# Nanobody substitutions against a Sulfobacillus Spo0E family protein

The target was an aspartyl-phosphate phosphatase Spo0E family protein from Sulfobacillus.

Target sequence: MMSPLKSVAEYHRAIERIRILQGVLDTLAKMKGNMDPDVLAVSQEIDLYIVRVQQYWQSQCQKGAM

Starting nanobody, numbered sequentially like the target: QVQLVESGGGLAKPGGSLRLSCVATGTIGRVSSMGWYRQAPGKDRELVAEIVRGRIPVYADSVKGRFTISRDDAKNAVYLQMSDLKSEDTAVYYCNIRTYSSSGSGSSLYEYWGQGTRVTVSS

Here is the predicted structure of the unmutated complex.
């Protein structure tokens, strides 16, 4: 299981990963349709990275609010 | 659990070729992606090439047209054919595999890295 993001470098890599997978998702959806198992799997993987990014932002906002 | 064995690195001259290999052993789940990252001294690790869901190749702009990624499903292996090598390709190359598990308790993504194989391109 992937751990929470701990640095700006990890955050930027996660953002880059989301961008790459969004491109893959678009390609797969055009080739196979939105209901294809590979399309759904890539969409789920993107969601896992989005959660990691959101958790990182929440931790940075809490630090900033103090 | 999952072990990645990389090979094929070494010394090359500009314009030369190398072929990197990575074989995954152990119990692996459903593969989401297989590919290669590299890290040059003083730089962050960057994606070189990968195959997503066994179908979609993704290449860094700096290697498009020079490198070709391929895989062997029967061996759980991924290969990087490197051609027209340049000095800026000098780096440690790491095999990367991501697996996806969606068992009854939810979905999990796992990430595995090889030990790295050095590629040096110099005159």
């Amino acid at each position: 299981m992937m751990s929470p993001l701990k640095s700006v470098a990890e955050y930027h890599r996660a953002i880059e990963r989301i961008r790459i997978l969004q491109g893959v998702l678009d390609t797969l959806a055009k080739m196979k349709g939105n209901m294809d198992p590979d399309v759904l799997a890539v969409s789920q993987e993107i969601d896992l990275y989005i959660v990691r990014v959101q958790q990182y932002w929440q931790s940075q906002c809490q630090k900033g609010a103090m | 659990q999952v072990q990645l064995v990389e090979s094929g690195g070494g010394l090359a001259k500009p314009g030369g070729s190398l072929r990197l290999s990575c074989v995954a052993t152990g119990t692996i789940g459903r593969v989401s992606s297989m590919g290669w990252y590299r890290q040059a001294p003083g730089k962050d690790r960057e994606l070189v090439a990968e195959i997503v869901r066994g179908r979609i190749p993704v290449y860094a702009d700096s290697v498009k047209g020079r490198f070709t990624i391929s895989r062997d499903d029967a061996k759980n292996a991924v290969y990087l054919q490197m051609s027209d090598l340049k000095s800026e390709d000098t780096a440690v190359y790491y095999c990367n595999i991501r697996t996806y598990s969606s068992s009854g308790s939810g979905s999990s993504l796992y990430e595995y890295w090889g030990q790295g194989t050095r590629v040096t391109v110099s005159s």

All structures and binding outcomes here come from computational prediction, not measurement.

## S32I, L109T and Y110R

In the starting binder, Ser32 hydrogen-bonded to target Glu45, and Tyr110 grazed target Met1. Leu109, in CDR3, lay against target Met2, Glu45 and Tyr49 and shared a backbone hydrogen bond with Met2. The variant was predicted to impair binding severely and could not be reliably placed. Losing both a hydroxyl and leucine's reach may have contributed.

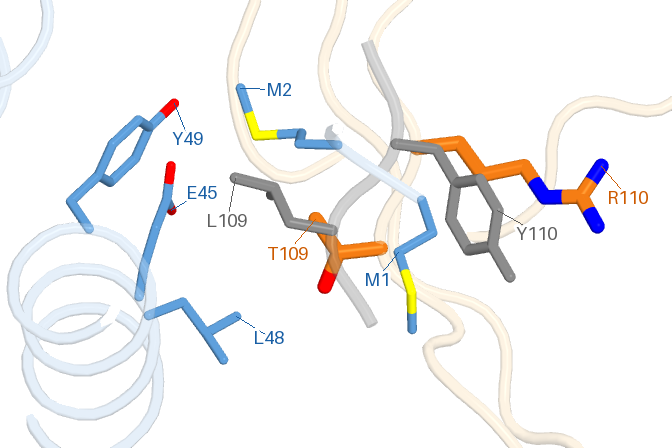
L109T and Y110R overlaid on the earlier pose near target Met1, Met2 and Tyr49, with old side chains gray, new ones orange and target residues blue. Here and below, any dashes link polar atoms that lie close in one sampled model; the description keeps to bonds found in a majority of the models.

## S33Y, L109Y and Y110L

The binder's Ser33, in CDR1, hydrogen-bonded to target Arg17, while Leu109 and Tyr110 met the target's N-terminus. Computed binding went down sharply, leaving no trustworthy pose. Either new tyrosine may have been too bulky.

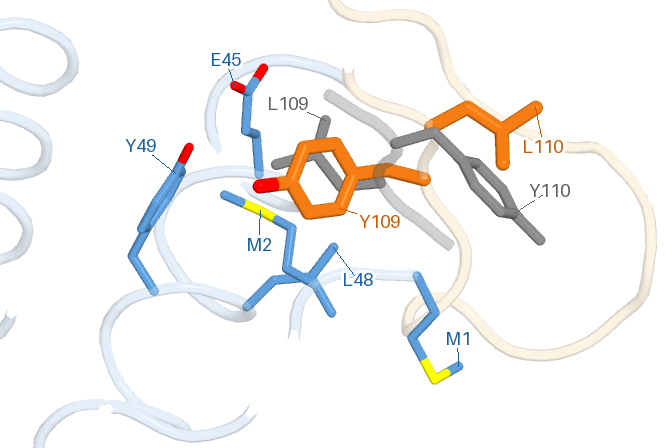
L109Y and Y110L overlaid on the earlier pose beside target Met1, Met2 and Tyr49.

## S32H, I56L and E111L

Besides Ser32, this variant replaced the binder's Ile56, which rested on target Val24 and Leu28, and Glu111, which touched target Met2. The combination was predicted to be highly deleterious. Without a dependable model, no single substitution could be blamed.

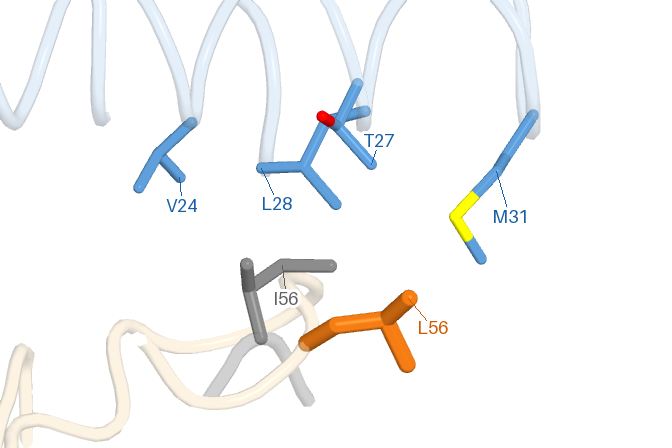
I56L overlaid on the earlier pose near target Val24, Thr27 and Leu28.

## S33L, R55I and S108G

The binder's Arg55, in CDR2, formed a salt bridge with target Asp38 but sat near the similarly charged target Lys32. Ser33 bonded to target Arg17, and Ser108 brushed target Met1. These substitutions were predicted to diminish binding greatly, and the pose was uncertain. Leucine could not have kept Ser33's hydrogen bond, one possible cost.

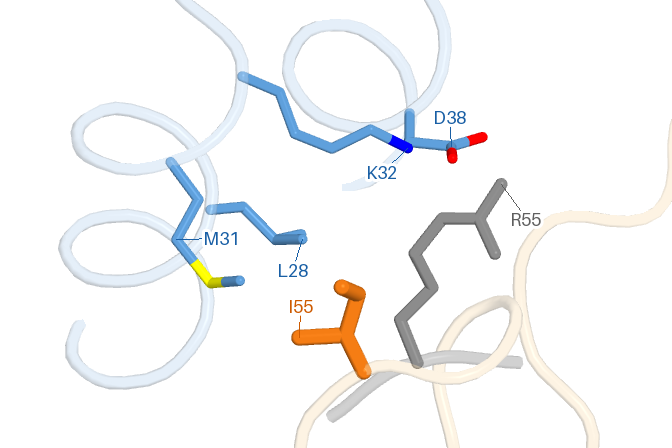
R55I beside target Leu28, Met31, Lys32 and Asp38.

## S107V

The binder's Ser107, in CDR3, had no consistent contact with the target. With valine there, computed binding fell steeply and no reliable pose emerged. The contacts offered no explanation.

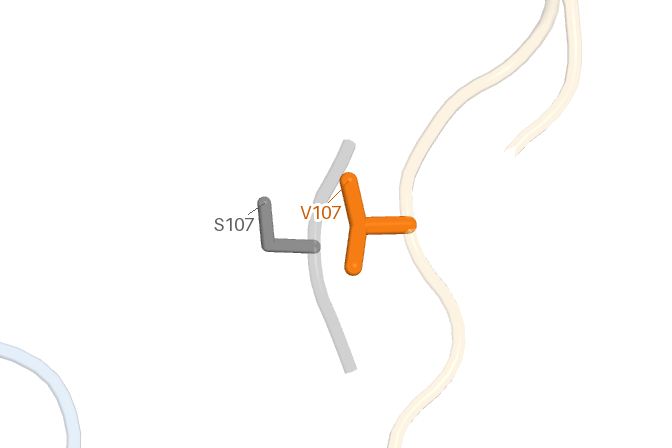
S107V overlaid on the earlier pose, with no target residue close enough to draw.

## I56F, R98Y and E111N

The binder's Arg98 lay against target Arg17, despite their shared charge, and hydrogen-bonded to target Tyr49. Ile56 covered target Val24 and Leu28, and Glu111 met target Met2. A large drop in binding was predicted, with no credible placement. Rigid rings may have fitted poorly where aliphatic side chains had been.

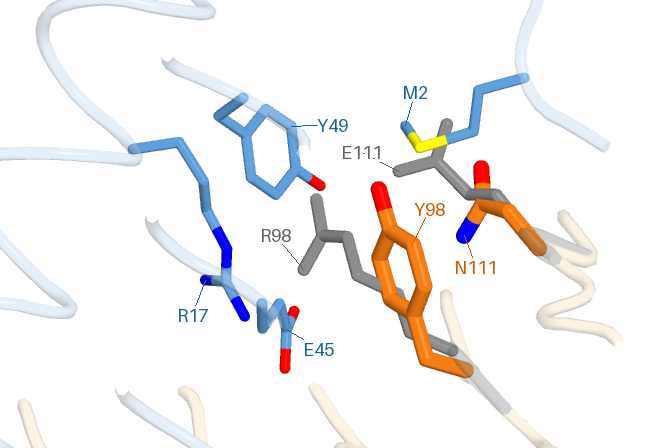
R98Y and E111N overlaid on the earlier pose near target Met2, Arg17 and Tyr49.

## S33T, R55N and Y100F

The binder's Ser33 and Tyr100 hydrogen-bonded to target Arg17 and Gln44, respectively, and Arg55 sat between target Asp38 and Lys32. This variant was predicted to improve binding and became the running best.

Phe100 settled against target Ala41, Gln44 and Glu45, Thr33 grazed Glu45, and Asn55 made no lasting contact. Target Arg17 traded its salt bridge with binder Glu50 for a hydrogen bond with binder Tyr37. The ring's broader contact or reduced repulsion near Lys32 could have helped, but neither was isolated.

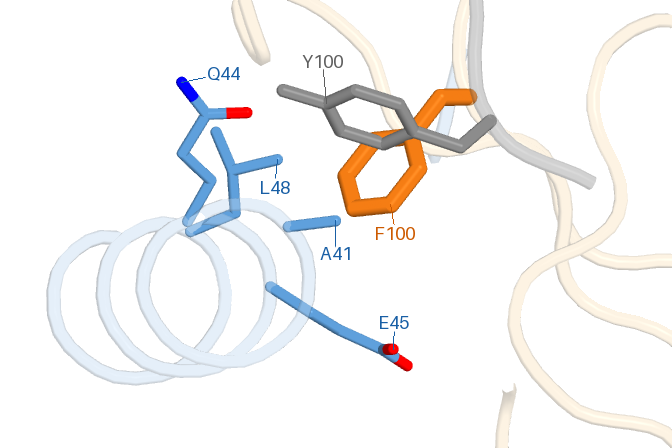
Y100F beside target Ala41, Gln44, Glu45 and Leu48.

## N55I, F100R and S107V

In the running best, Asn55 had no regular partner, Phe100 covered target Ala41, Gln44 and Glu45, and Ser107 skimmed target Leu48. The substitutions were predicted to boost binding, and all were carried forward.

Ile55 reached target Leu28 and Asp38, and Val107 lightly touched Gln44 and Leu48. Arg100 lay along target Ala41, hydrogen-bonded to Gln44 and formed a salt bridge with Glu45, suggesting that a long, positive side chain suited this acidic spot. Binder Glu50 and Thr33 also engaged target Arg17. Ile55 and Val107 had each appeared in variants that fared badly, so context evidently mattered.

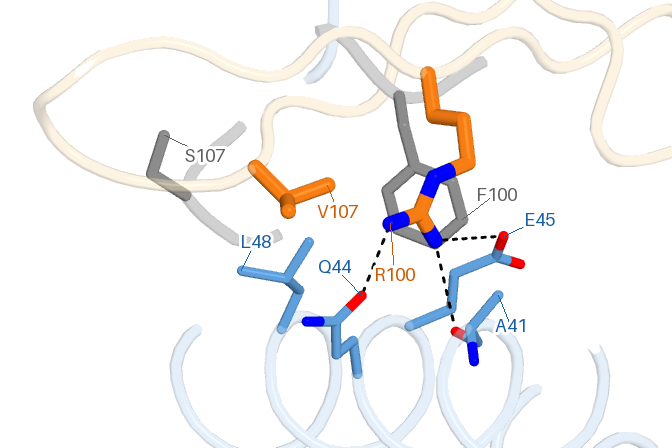
F100R and S107V near target Ala41, Gln44, Glu45 and Leu48.

## R53V, R98W and R100I

The binder's Arg53 formed a salt bridge with target Asp38 and rested on Ala41 and Val42. Arg98 contacted target Met2, Arg17 and Tyr49, and Arg100 engaged target Gln44 and Glu45. Replacing them was predicted to be severely deleterious, and the placement became unreliable. Removing positive charge opposite the target's acidic residues was a plausible cause.

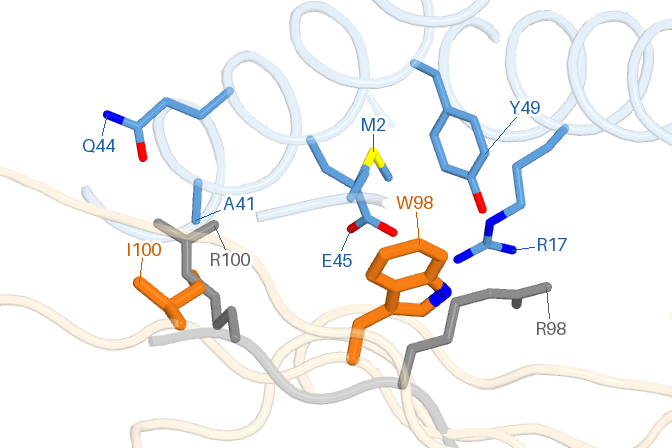
R98W and R100I near target Arg17, Gln44, Glu45 and Tyr49.

## I55R, R100I and L109F

The binder's Ile55 touched target Leu28 and Asp38, Arg100 paired with target Glu45, and Leu109 nestled among target Met2, Glu45, Leu48 and Tyr49. Computed binding went far down, with no convincing pose. Possible costs included restored repulsion near target Lys32, the loss of Arg100's polar bonds and crowding by Phe109.

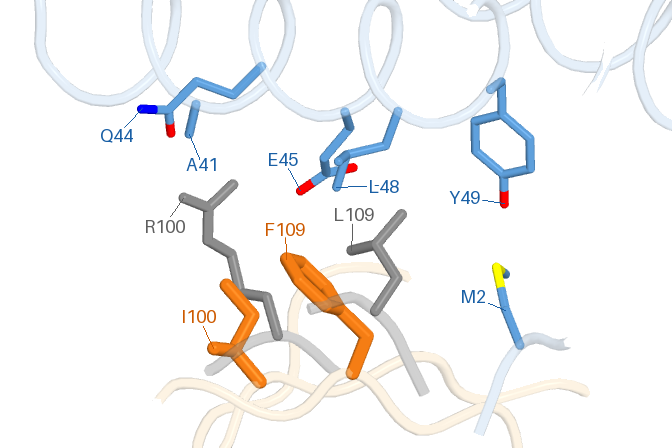
L109F and R100I overlaid on the earlier pose near target Met2, Glu45 and Leu48.

## I56V

The binder's Ile56, in CDR2, sat on target Val24 and Leu28. Shortening it was predicted to be neutral, and the running best was retained. Val56 kept these contacts, so the extra carbon seemed dispensable. Elsewhere, target Arg17 switched binder partners, and binder Leu109 lost its backbone bond to target Met2.

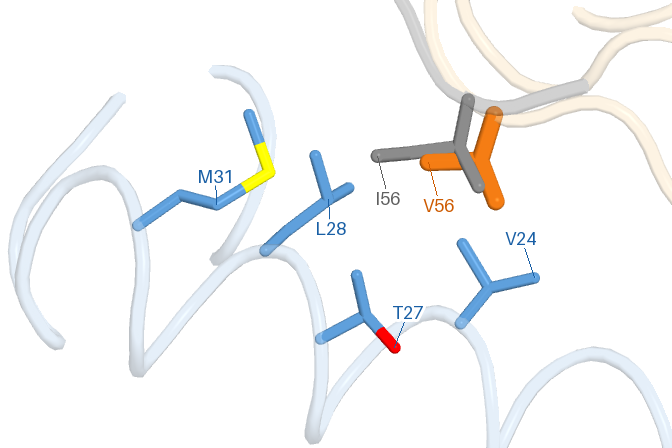
I56V beside target Val24, Thr27, Leu28 and Met31.

## I55R, R98K and R100I

The binder's Ile55 met target Leu28, Arg98 bonded to target Tyr49, and Arg100 bonded to target Gln44 and Glu45. The variant was predicted to impair binding heavily and had no dependable pose. Every variant carrying R100I had now fared badly, hinting that arginine mattered there, although it was never changed alone.

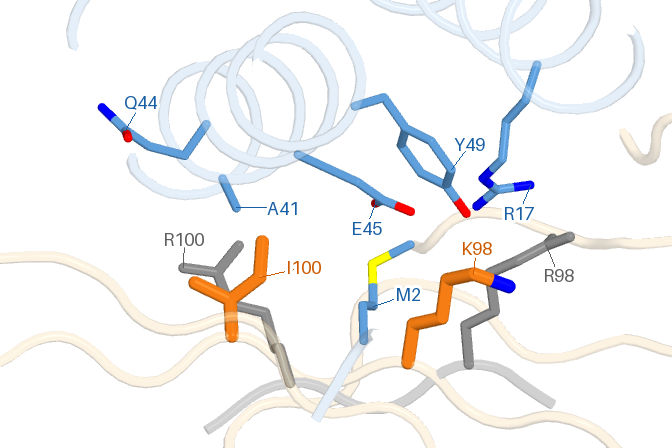
R98K and R100I near target Arg17, Gln44, Glu45 and Tyr49.

## R30D

The binder's Arg30, in CDR1, had no persistent target contact. Reversing its charge was predicted to be beneficial, giving a new running best. Asp30 also stayed clear of the target, and binder Thr33 lost its hydrogen bond to target Arg17. These contacts did not explain the gain, which might have reflected longer-range electrostatics or loop shape.

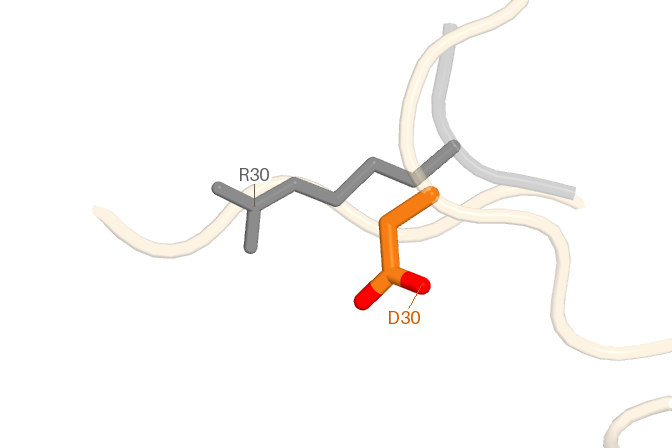
R30D, with no target residue near enough to draw.

## S108Q

The binder's Ser108 only brushed target Met1. Computed binding stayed about level with glutamine, so the substitution was not kept. Gln108 made the same glancing contact, suggesting that its extra length added little.

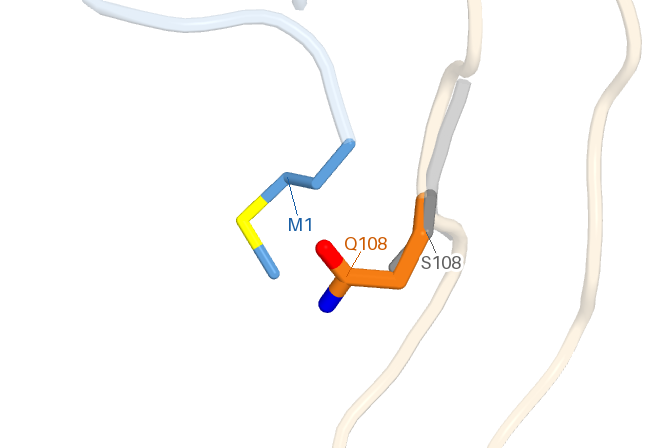
S108Q beside target Met1.

## L109G

The binder's Leu109 lay among target Met2, Glu45, Leu48 and Tyr49, its backbone bonded to Met2. Glycine was predicted to diminish binding. Gly109 merely skimmed target Met1 and Leu48, and the backbone bond disappeared. Leucine probably both filled this largely hydrophobic patch and steadied the loop.

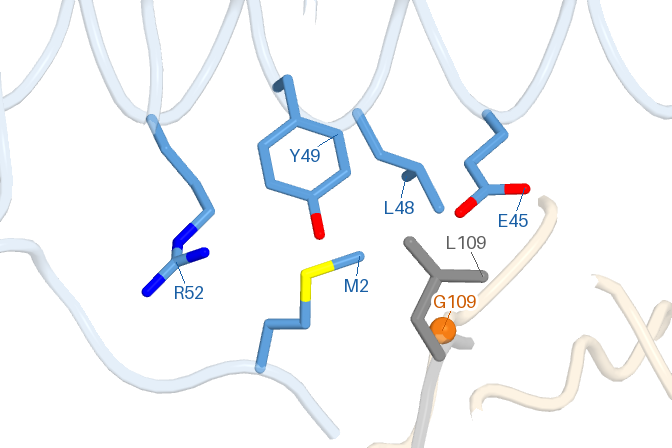
L109G near target Met2, Glu45, Leu48 and Tyr49.

## I56V, S108Q and L109G

In the running best, Ile56 touched target Val24, Thr27 and Leu28, Ser108 grazed target Met1, and Leu109 occupied the patch beside target Met2. Together the substitutions were predicted to be strongly deleterious, leaving the pose uncertain. This exceeded the cost of L109G alone, so individually neutral changes may have become harmful once the leucine was gone.

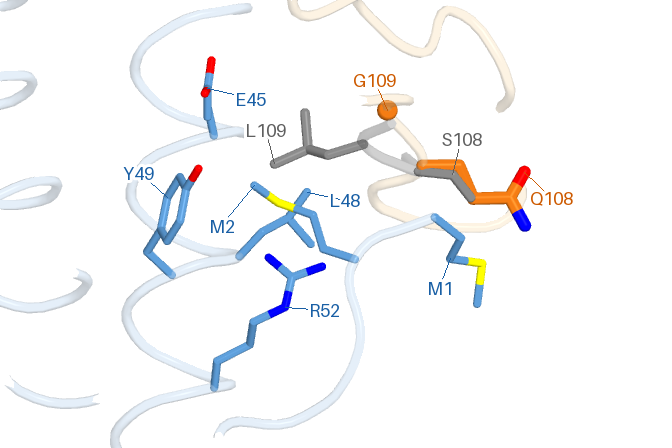
L109G and S108Q overlaid on the earlier pose near target Met1, Met2 and Leu48.

## I55D, I56V and E111K

The binder's Ile55 and Ile56 both leaned on target Leu28, and Glu111 touched target Met2. Computed binding plunged, and the binder could not be placed with confidence. Asp55 may have been unwelcome near the target's nonpolar Leu28 and acidic Asp38, though the charge reversal at binder position 111 could also have contributed.

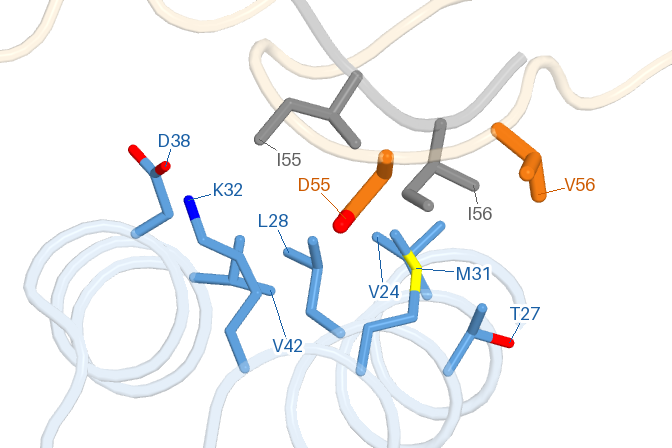
I56V and I55D overlaid on the earlier pose near target Val24, Leu28 and Asp38.

## S32D, R98G and L109P

The binder's Ser32 hydrogen-bonded to target Glu45, Arg98 lay along target Arg17, and Leu109 bonded to the backbone of target Met2. The variant was predicted to impair binding greatly.

Asp32 put a negative charge against Glu45, and Gly98 lost touch with the target. Pro109 still met target Met2 and Leu48, but lost Glu45, Tyr49 and the backbone bond. Repulsion and reduced contact probably combined.

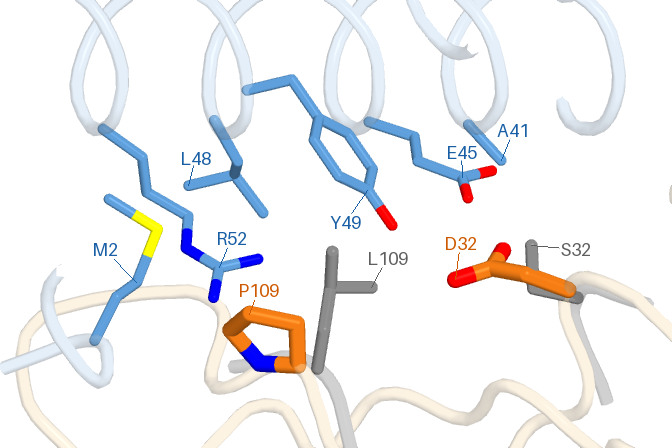
L109P and S32D near target Met2, Glu45, Leu48 and Tyr49.

## S32E, L109Q and Y110F

The binder's Ser32 bonded to target Glu45, Leu109 spanned target Met2, Glu45, Leu48 and Tyr49, and Tyr110 rested on target Met1. Computed binding went down, and the running best stood. Glu32 brought like charge near Glu45, Gln109 retained only Leu48, and Phe110 had no stable contact. Repulsion and poorer hydrophobic coverage were again likely contributors.

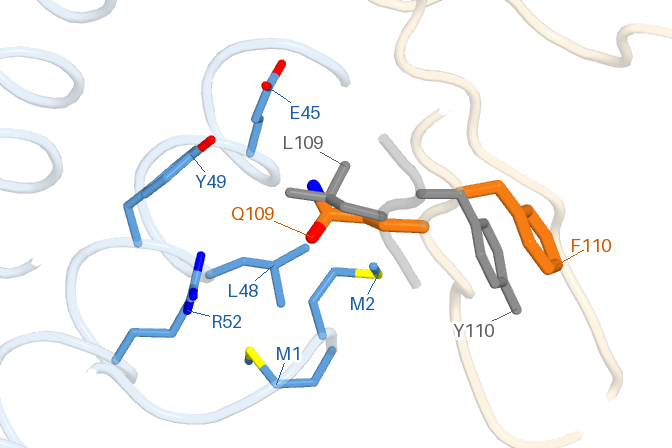
L109Q and Y110F near target Met1, Met2, Leu48 and Tyr49.

## The resulting design

The best design overall carried R30D, S33T, R55I, Y100R and S107V. It had a confidently modelled interface and was predicted to bind far better than the starting nanobody.

Final sequence: QVQLVESGGGLAKPGGSLRLSCVATGTIGDVSTMGWYRQAPGKDRELVAEIVRGIIPVYADSVKGRFTISRDDAKNAVYLQMSDLKSEDTAVYYCNIRTRSSSGSGVSLYEYWGQGTRVTVSS

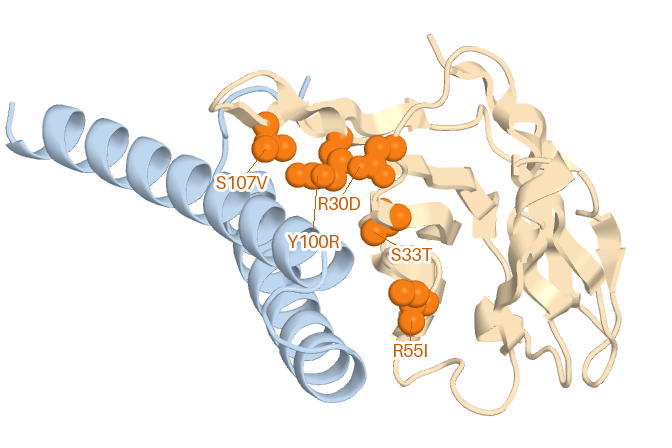
The final complex, with the target pale blue, the binder pale orange and side chains differing from the start as orange spheres.

## What the predictions favored

The predictions favored nonpolar side chains over target Ile20, Val24, Thr27 and Leu28, supplied by binder Val52, Ile55, Ile56 and Val58. Valine also served at position 56. Binder Leu109 covered target Met2, Glu45, Leu48 and Tyr49, with Val107 alongside on Leu48. Every variant replacing that leucine lowered computed binding, although only glycine was tested alone.

Among polar contacts, the predictions favored binder Arg53 opposite target Asp38, Glu50 opposite target Arg17, and a small hydrogen-bonding serine at position 32 facing target Glu45. They also favored binder Arg100 beside target Ala41 and Gln44, although its salt bridge to Glu45 was absent from the final model. Away from the interface, aspartate was preferred to arginine at binder position 30.

The changes to avoid, judged mostly from combined substitutions, were acidic residues at binder positions 32 and 55, large ones at 33, isoleucine at 100, and any replacement of Leu109 or of Arg98, despite the latter's closeness to target Arg17.